# A nanobody on the strands and helix of a RelE/ParE family toxin

The surface this nanobody covers is a patch of beta strands, the loops around them and the beginning of a helix. It belongs to a type II toxin-antitoxin system RelE/ParE family toxin from Paludibaculum, and the sequence used may be just one domain of the protein. All structures and binding outcomes here are computed, not measured.

Target sequence: MDFHFADRALERLYTHNEGASKYPAEVVRLFLRRVRHIESAQDIRDLRTPRSLHFEKLSGKLAGLCSLRLNDQCRLIFSEEETKAGKGIAIREISKHYGD

Starting nanobody: QVQLVESGGGLVQPGGSLRLSCVASGFTIRFFNMNWFRQAPGKEREFVAGVQWNDGATYYADSVKGRFTVSRDDAKNTVYLQMNSLKPEDTGVYYCKREGLLSGDDLWGQGTQVTVSS

In silico complex, binder last:
């Protein structure tokens, strides 16, 4: 799927490993792996189907956002975007606070 | 560098107007809720106005409703605060904020001073 980063810090983490010390090393590895999953997906169903990804559509004040699990404490937050070429992914945030 | 830079503050007479700008660098404001806060001397920082990312809905503190207008220019990656009918009570440092999504990690600018002299 086409994707981009809404935040340049996440882009540079992916492309250059910049700012990796902000996160546990495990979180950085899982972030890179999840972005590669998004890159190789044909559409959103490839992200929704694997149970290990724990795909969620968020609701309420977070409506329009989706998440994928990184580990027990972190999720990757993104949204689907409509483009002239079709659907894409905007990667928005690594959340350090999982489920309260 | 991910940052917010406010500008447009200054000294103005009561009843006057100012337009504040908040320029975002290193991220796309279209994807985030953006807010204005202010802090008067000796007081805590308080909410002023905001604009939601998904539908562009705007909302205001009661003290500024009808006088202030928040807007967003996605092409310039900038949020504005138009302040009309200014009062001495509006004096303070005005801060732009990018609201954190799930994590609550807010991003703040350094602020711009607004002084309404009586």
């Amino acid at each position: 799927m086409d994707f981009h980063f809404a935040d340049r810090a996440l882009e540079r983490l992916y492309t250059h490993n910049e700012g990796a010390s902000k996160y546990p090393a495990e979180v950085v590895r899982l972030f890179l792996r999840r972005v590669r999953h998004i890159e190789s997906a044909q559409d959103i169903r490839d992200l929704r189907t694997p149970r290990s990804l724990h795909f969620e559509k968020l609701s309420g004040k977070l409506a329009g956002l989706c998440s994928l699990r990184l580990n027990d404490q972190c999720r990757l937050i993104f949204s689907e975007e409509e483009t002239k070429a079709g659907k894409g992914i905007a990667i928005r945030e690594i959340s350090k606070h999982y489920g309260d | 560098q991910v940052q917010l830079v406010e500008s447009g503050g200054g000294l103005v007479q009561p009843g006057g107007s100012l337009r504040l700008s908040c320029v975002a660098s290193g991220f796309t404001i279209r994807f985030f809720n953006m807010n204005w806060f202010r802090q008067a001397p000796g007081k805590e920082r308080e909410f002023v106005a905001g604009v939601q990312w998904n539908d562009g809905a705007t909302y205001y503190a009661d003290s500024v409703k009808g006088r202030f207008t928040v807007s967003r220019d996605d092409a310039k990656n900038t949020v504005y605060l138009q302040m009309n009918s200014l009062k001495p009570e509006d004096t303070g440092v005005y801060y732009c904020k990018r609201e954190g999504l799930l994590s609550g990690d807010d991003l703040w600018g350094q602020g711009t001073q607004v002084t309404v002299s009586s």

Residues are numbered sequentially along each chain, without an antibody numbering scheme, and CDR1, CDR2 and CDR3 are the nanobody's binding loops. Each candidate is made from the working design, the best so far, and compared with it. Swaps are always in the binder.

## The three loops and the strand surface

Problem: What does L101G, in CDR3, do to the starting design?

Solution: Predicted binding is reduced, and the swap is dropped. Leu101 lies against the target's Leu65, Arg92 and Glu93 and makes a backbone hydrogen bond with Glu93. With glycine, the model cannot place the binder reliably. Losing a hydrophobic side chain and loosening the loop are both plausible causes.

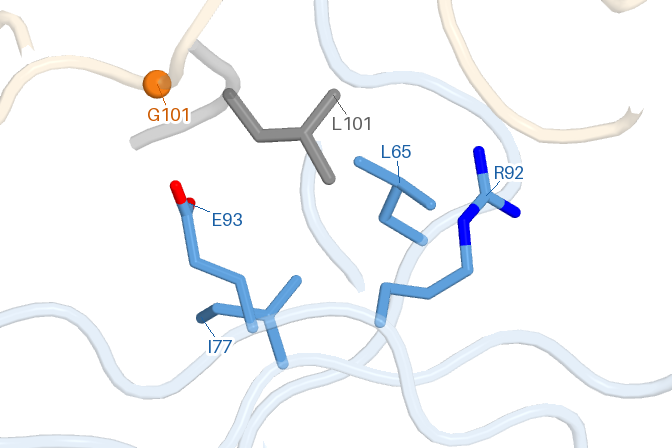
L101G laid onto the earlier pose near Leu65, Ile77, Arg92 and Glu93, with the old side chain gray, the new residue orange and the target's residues blue. Only one of the repeated predictions is pictured each time, with dashes for its possible hydrogen bonds; a bond that most other predictions lack is treated as absent in the text.

Problem: How does Q52Y/D55N/G100Q fare, with two swaps in CDR2 and one in CDR3?

Solution: Computed binding goes down, so the starting design stays. Binder residues Gln52 and Asp55 have no lasting hold on the target, and Gly100 only grazes its Glu93. The candidate's placement is uncertain, and these sparse contacts do not explain the loss.

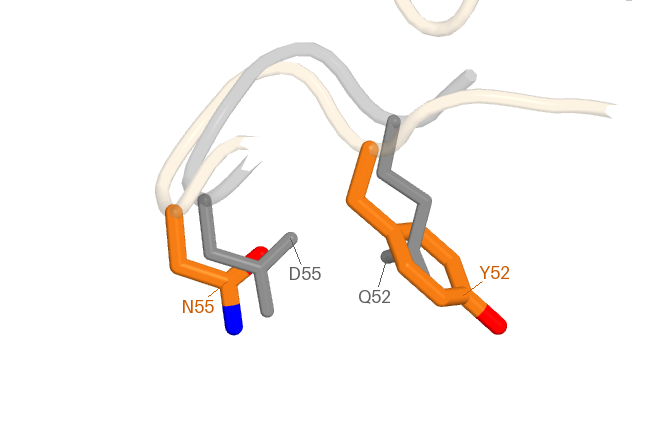
Q52Y and D55N, with no target residue close enough to be drawn.

Problem: What follows from R30Y/F32L in CDR1?

Solution: The pair is inferior by the score and is set aside. Arg30 forms a salt bridge with the target's Glu81, while Phe32 rests on its Ala6. Tyrosine lacks the charge and leucine the flat ring, so either could matter, but no dependable structure emerges to separate them.

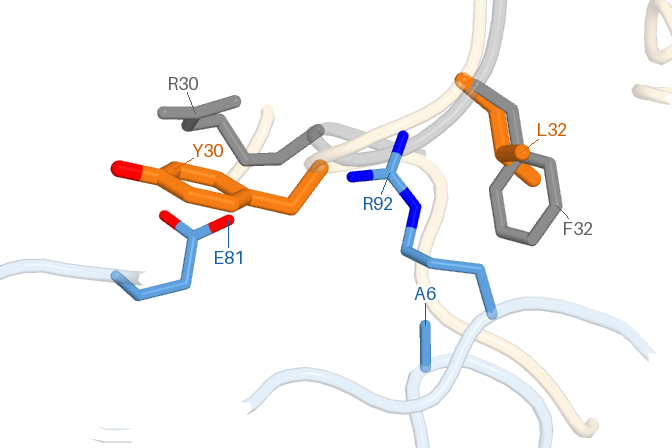
R30Y/F32L laid onto the earlier pose near the target's Ala6, Glu81 and Arg92.

Problem: Does L101I, which moves a branch in this CDR3 side chain, make a difference?

Solution: Predicted binding is essentially unchanged, and leucine stays. Isoleucine keeps the contacts with the target's Leu65 and Glu93, backbone hydrogen bond included, and trades Arg92 for Ile77. Taken with the glycine result, this suggests that the site wants a medium-sized aliphatic group but allows some variety in shape.

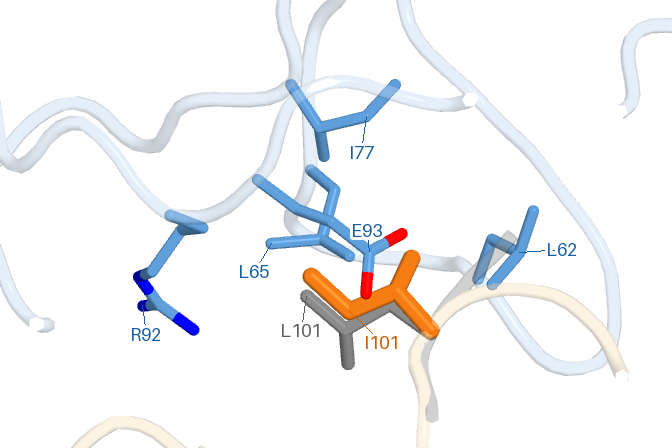
L101I beside the target's Leu62, Leu65, Ile77, Arg92 and Glu93.

Problem: What happens when F31W enlarges a ring in CDR1?

Solution: The swap is predicted to be advantageous and joins the working design. Phe31 sits among the target's His4, Ala6, Glu81, Ala90 and Arg92. Tryptophan exchanges His4 for Ser79 and keeps the rest, along with a hydrogen bond to Arg92. Its broader ring probably covers these small residues and long side-chain stems more fully.

Elsewhere, binder Leu102 and Ser103 gain backbone hydrogen bonds with the target's Lys96 and Glu93, respectively. Leu101 loses its Leu65 contact and its bond to Glu93. The Arg30 salt bridge also disappears, so it seems dispensable.

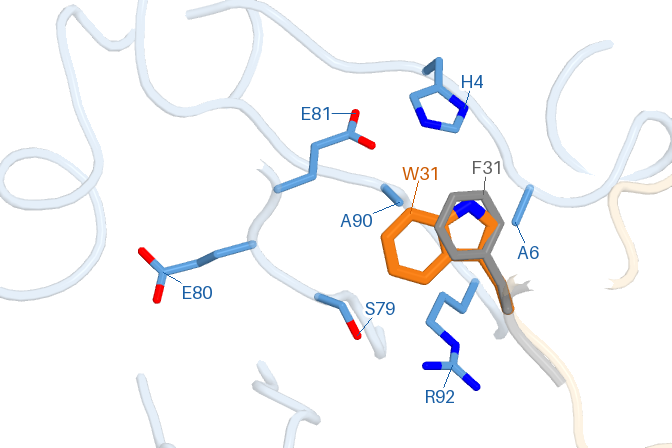
F31W among the target's His4, Ala6, Ser79, Glu81, Ala90 and Arg92.

Problem: What is the effect of W31Y/R98G/G100K, spanning CDR1 and CDR3?

Solution: Computed binding falls sharply, and the working design is unchanged. The swaps shrink the ring at binder position 31, remove Arg98's salt bridge with the target's Asp7, and put a long cation where glycine only brushes Glu93. The model finds no convincing arrangement, and no one swap can be blamed.

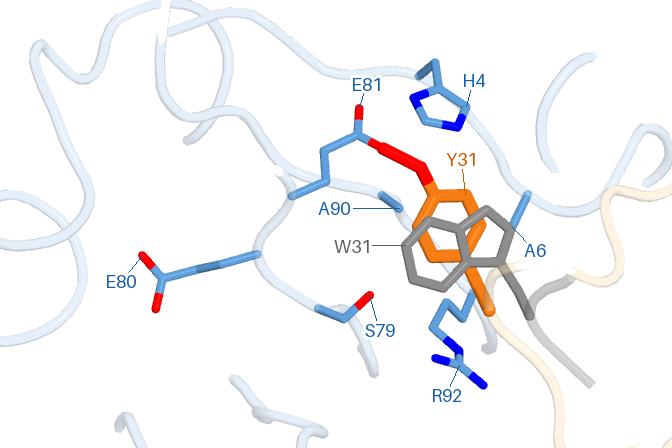
W31Y near the target's His4, Ala6, Ser79, Glu81, Ala90 and Arg92.

## CDR1 and the stretch from Ala6 to Arg12

Problem: How does the design respond to F27S in CDR1?

Solution: The swap is predicted to be severely damaging and is discarded. Phe27 leans on the target's Asp7, and with serine the binding position becomes unclear. The loss is large for so modest a contact. An aromatic here often supports the fold of a nanobody's CDR1, which may be its more important job.

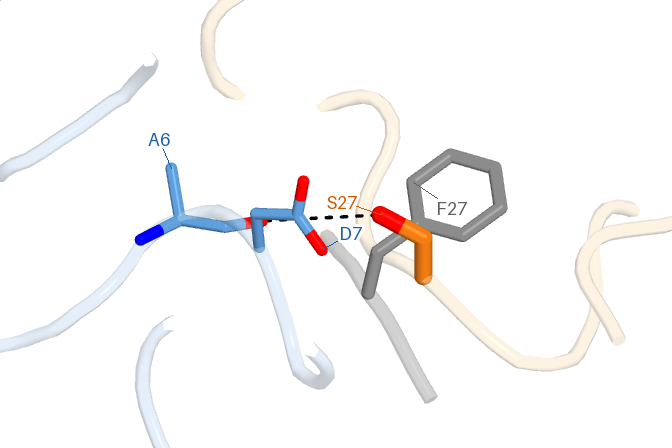
F27S beside the target's Ala6 and Asp7.

Problem: What comes of G26D, which adds a negative charge to CDR1?

Solution: Predicted binding is improved, and Asp26 is carried forward. Gly26 offers only a main-chain hydrogen bond with the target's Arg8. Aspartate preserves it, nestles against Arg8 and forms a salt bridge with Arg12. A carboxylate suits this positively charged piece of helix, which likely explains the gain. In CDR3, Leu101 gains contact with the target's Glu93, while Leu102 loses its bond to Lys96.

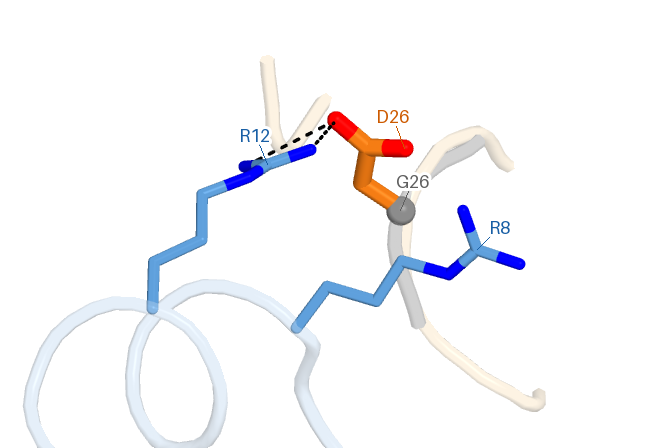
G26D beside the target's Arg8 and Arg12.

Problem: How do the CDR3 swaps R98K/L101Y compare with the working design?

Solution: They are far inferior by the score, and neither is kept. Arg98 pairs with the target's Asp7, and Leu101 touches its Arg92 and Glu93. Lysine retains the charge but not arginine's forked hydrogen-bonding tip, and tyrosine may be too bulky. Without a trustworthy model of the complex, both explanations remain open.

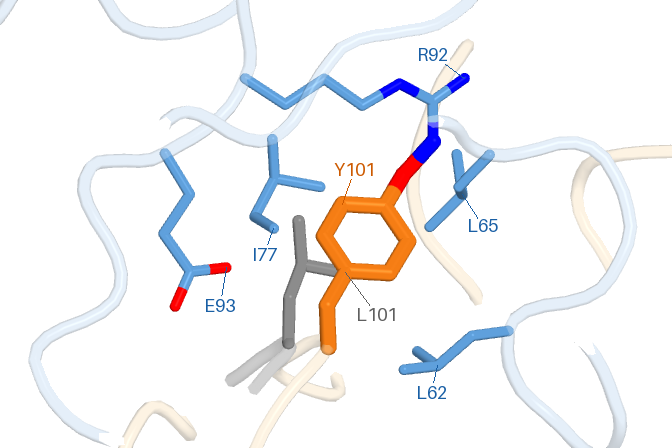
L101Y near the target's Leu62, Leu65, Ile77, Arg92 and Glu93.

Problem: What does F32T do on its own in CDR1?

Solution: Computed binding drops steeply, so Phe32 stays. Its ring covers the target's Ala6, and the threonine version has no well-defined place on the toxin. A short polar side chain probably cannot provide that cover or support the neighboring loops. This fits the earlier candidate carrying F32L.

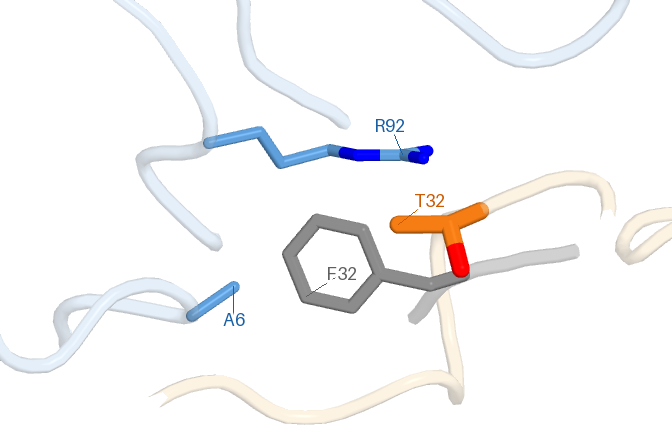
F32T near the target's Ala6 and Arg92.

## CDR3 and the strand bearing Glu93

Problem: Where does T28E/L102Y/D105S, across CDR1 and CDR3, leave the design?

Solution: The set is predicted to be tolerated, with no clear gain, and is not adopted. Glu28 keeps threonine's backbone bond with the target's Ala6 and adds a hydrogen bond to His4. Tyr102 gives up leucine's contacts with the target's Leu62, Ile77 and Ser95 and its backbone bond to Glu93, merely skimming His97.

Ser105, replacing an aspartate with no steady contact, bonds to Glu93 as Ser103 loses a bond there. Binder Trp53, Asn54 and Leu101 also pick up contacts. Gains and losses may simply cancel.

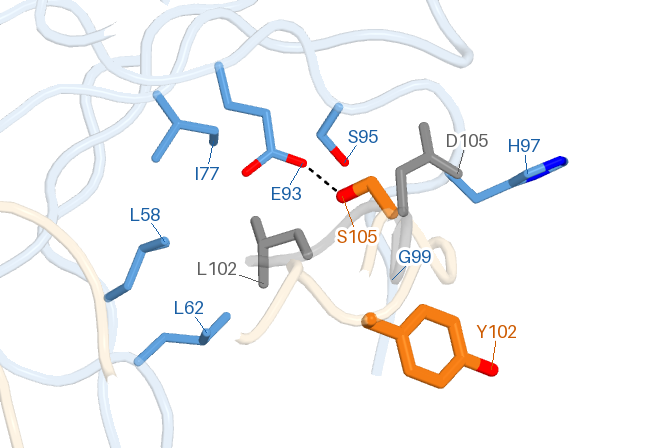
L102Y and D105S near the target's Leu62, Ile77, Glu93, Ser95 and His97.

Problem: What is the result of F27Y/L101F/S103L, again in CDR1 and CDR3?

Solution: Predicted binding is greatly reduced, and the working design stands. Phe27, next to the target's Asp7, gains a hydroxyl, and Leu101, against Arg92 and Glu93, becomes a ring. Ser103 loses the hydroxyl it uses to bond with Glu93. The complex is too uncertain to show whether crowding or the missing polar group matters more.

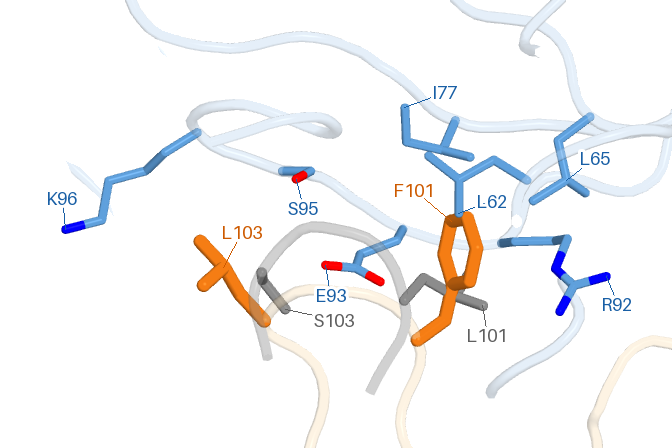
L101F and S103L near the target's Leu65, Ile77, Arg92, Glu93, Ser95 and Lys96.

Problem: How does F27S/W53D/S103Y perform, with a swap in each loop?

Solution: It is predicted to be highly damaging and is left behind. Besides the Phe27 contact with the target's Asp7, it removes the Trp53 ring from Gly64 and Arg92 and puts a bulky group where Ser103 meets Glu93. No reliable placement results. F27S alone already causes a large predicted loss, so this says little about the other swaps.

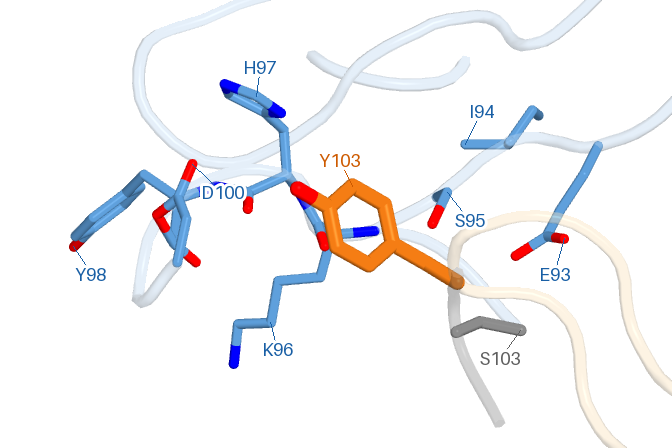
S103Y laid onto the earlier pose beside the target's stretch from Glu93 to Tyr98.

Problem: What do the larger CDR3 side chains of G100L/L102F do?

Solution: Computed binding goes up, and both enter the working design. Leu100 reaches the target's Glu93, where glycine has no stable contact. Phe102 keeps leucine's contacts with Leu62, Ile77, Ser95 and Glu93, extends to Leu58, Leu65 and Tyr98, and adds a main-chain bond with Lys96.

Fuller coverage of this hydrophobic patch may help, though neither swap is tested alone. It comes despite binder Trp31 losing its packing against Arg92, and Leu101 and Ser103 each giving up an interaction with Glu93.

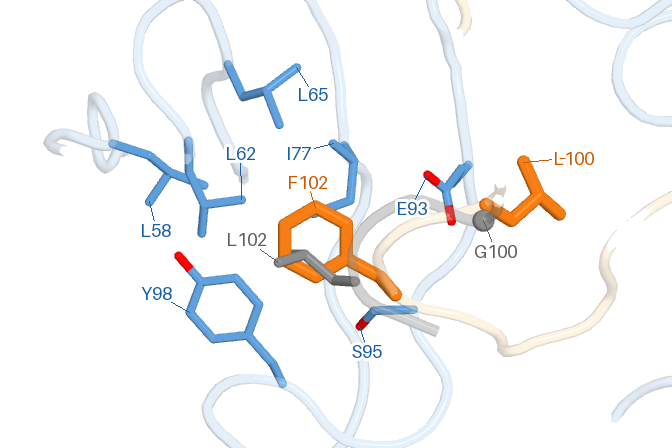
G100L/L102F beside the target's Leu58, Leu62, Leu65, Ile77, Glu93, Ser95 and Tyr98.

## From the helix arginines across to CDR3

Problem: What happens with D26E/R98K, which preserves a charge in both CDR1 and CDR3?

Solution: The candidate is much inferior by the score and is dropped. In the working design, Asp26 now forms salt bridges with both Arg8 and Arg12 of the target. Glu26 still touches Arg8 and bonds to its backbone, but bridges only to Arg12. Lys98 retains the bridge to Asp7. These small contact changes hardly explain so large a loss, although side-chain geometry may matter as well as charge.

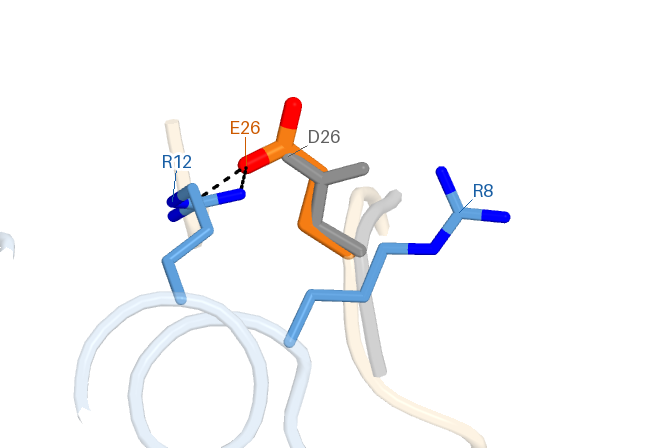
D26E beside the target's Arg8 and Arg12.

Problem: What is the outcome of trimming CDR1 and CDR3 with D26G/L100A?

Solution: Predicted binding is strongly reduced, so neither swap stays. Gly26 keeps only the backbone bond with the target's Arg8, and Ala100 scarcely reaches Glu93. Binder residues 101 to 103 lose interactions with Glu93 and Lys96, while Trp31 gains a hydrogen bond to His4. The lost salt bridges probably contribute, since G26D alone improves the prediction.

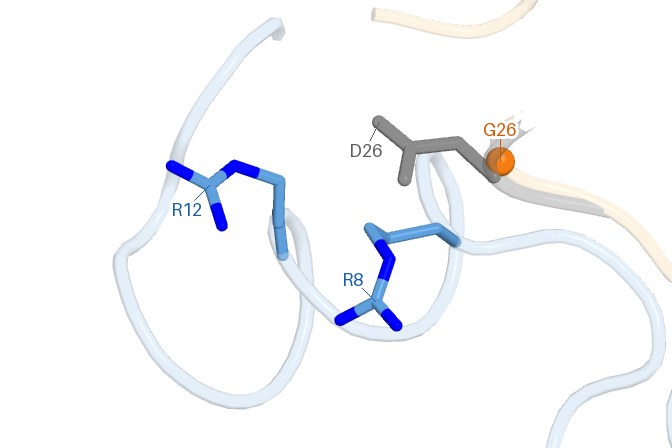
D26G beside the target's Arg8 and Arg12.

Problem: How does F32Y/L100R/F102L fare, with one swap in CDR1 and two in CDR3?

Solution: It is superior by the score and becomes the working design. Tyr32 covers the target's Ala6 as phenylalanine does. Arg100 gives up leucine's Glu93 contact and finds no steady partner. Leu102 retains Leu62, Ile77, Ser95, Tyr98 and the backbone bond to Glu93, but lets go of Leu58, Leu65 and Lys96.

Binder Trp31 and Leu101 settle back against Arg92, and Leu101 also regains Leu65. Meanwhile, Leu101's bond to Glu93 and a salt bridge from binder Asp105 to the target's Lys96 disappear. The contacts offer no clear reason for the gain, and no single swap can take the credit.

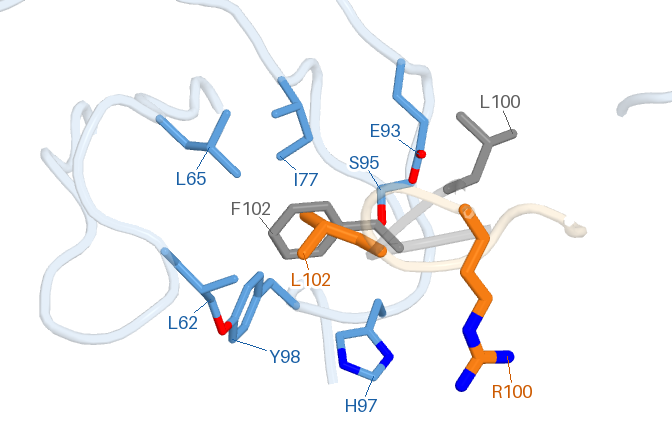
F102L and L100R near the target's Leu62, Leu65, Ile77, Glu93, Ser95 and Tyr98.

Problem: What does D26P/T28N/S103Q do across CDR1 and CDR3?

Solution: Computed binding goes down heavily, and the swaps are discarded. Proline removes the charge that pairs with the target's Arg12 and constrains the backbone beside Arg8. Asparagine replaces Thr28, whose main chain bonds to Ala6. Glutamine may be too long for the spot where Ser103 bonds with Glu93, Ser95 and Lys96 and touches His97. The binder's position is unresolved, so the causes cannot be separated.

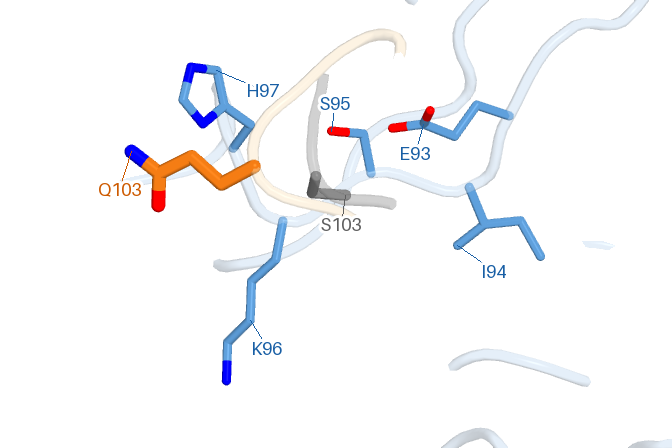
S103Q laid onto the earlier pose beside the target's stretch from Glu93 to His97.

## The whole interface

The best design overall carries G26D/F31W/F32Y/G100R, with position 102 back at its original leucine. Its predicted binding is far better than that of the starting design, and its interface is modelled with confidence.

Final nanobody: QVQLVESGGGLVQPGGSLRLSCVASDFTIRWYNMNWFRQAPGKEREFVAGVQWNDGATYYADSVKGRFTVSRDDAKNTVYLQMNSLKPEDTGVYYCKRERLLSGDDLWGQGTQVTVSS

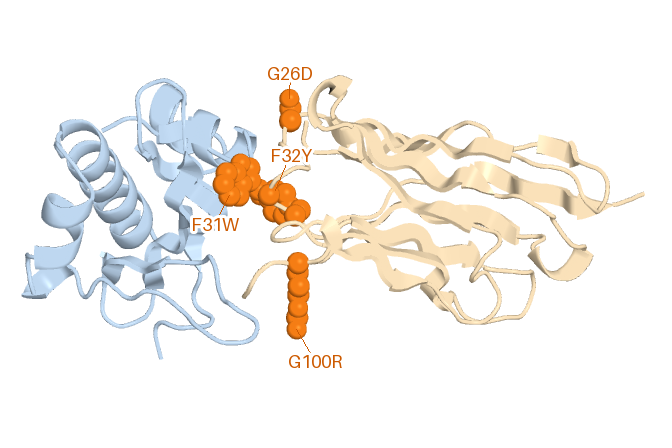
The final complex, with the target pale blue, the binder pale orange and the side chains that differ from the start as orange spheres.

In CDR1, the predictions favor aspartate at binder position 26, facing the target's Arg8 and Arg12, and tryptophan at 31, over Ala6, Ser79, Ala90 and Arg92. These are the gains that single swaps establish. They also favor rings at 27 and 32, beside the target's Asp7 and Ala6, with the backbone of 28 bonded to Ala6. In CDR2, Trp53 covers the target's Gly64, Leu65 and Arg92, though it is never tested alone.

In CDR3, the favored pattern is arginine at 98 for the target's Asp7, leucine or isoleucine at 101, and leucine or phenylalanine at 102 against Leu62 and Ile77. A small, polar serine at 103 bonds along the target's Glu93 to Lys96, while position 100 appears not to need a direct contact.

The clearest things to avoid, by these predictions, are small polar residues at 27 or 32 and glycine at 101. Rings at 101, larger side chains at 103 and any replacement of Arg98 also deserve caution, although that evidence comes only from combined swaps.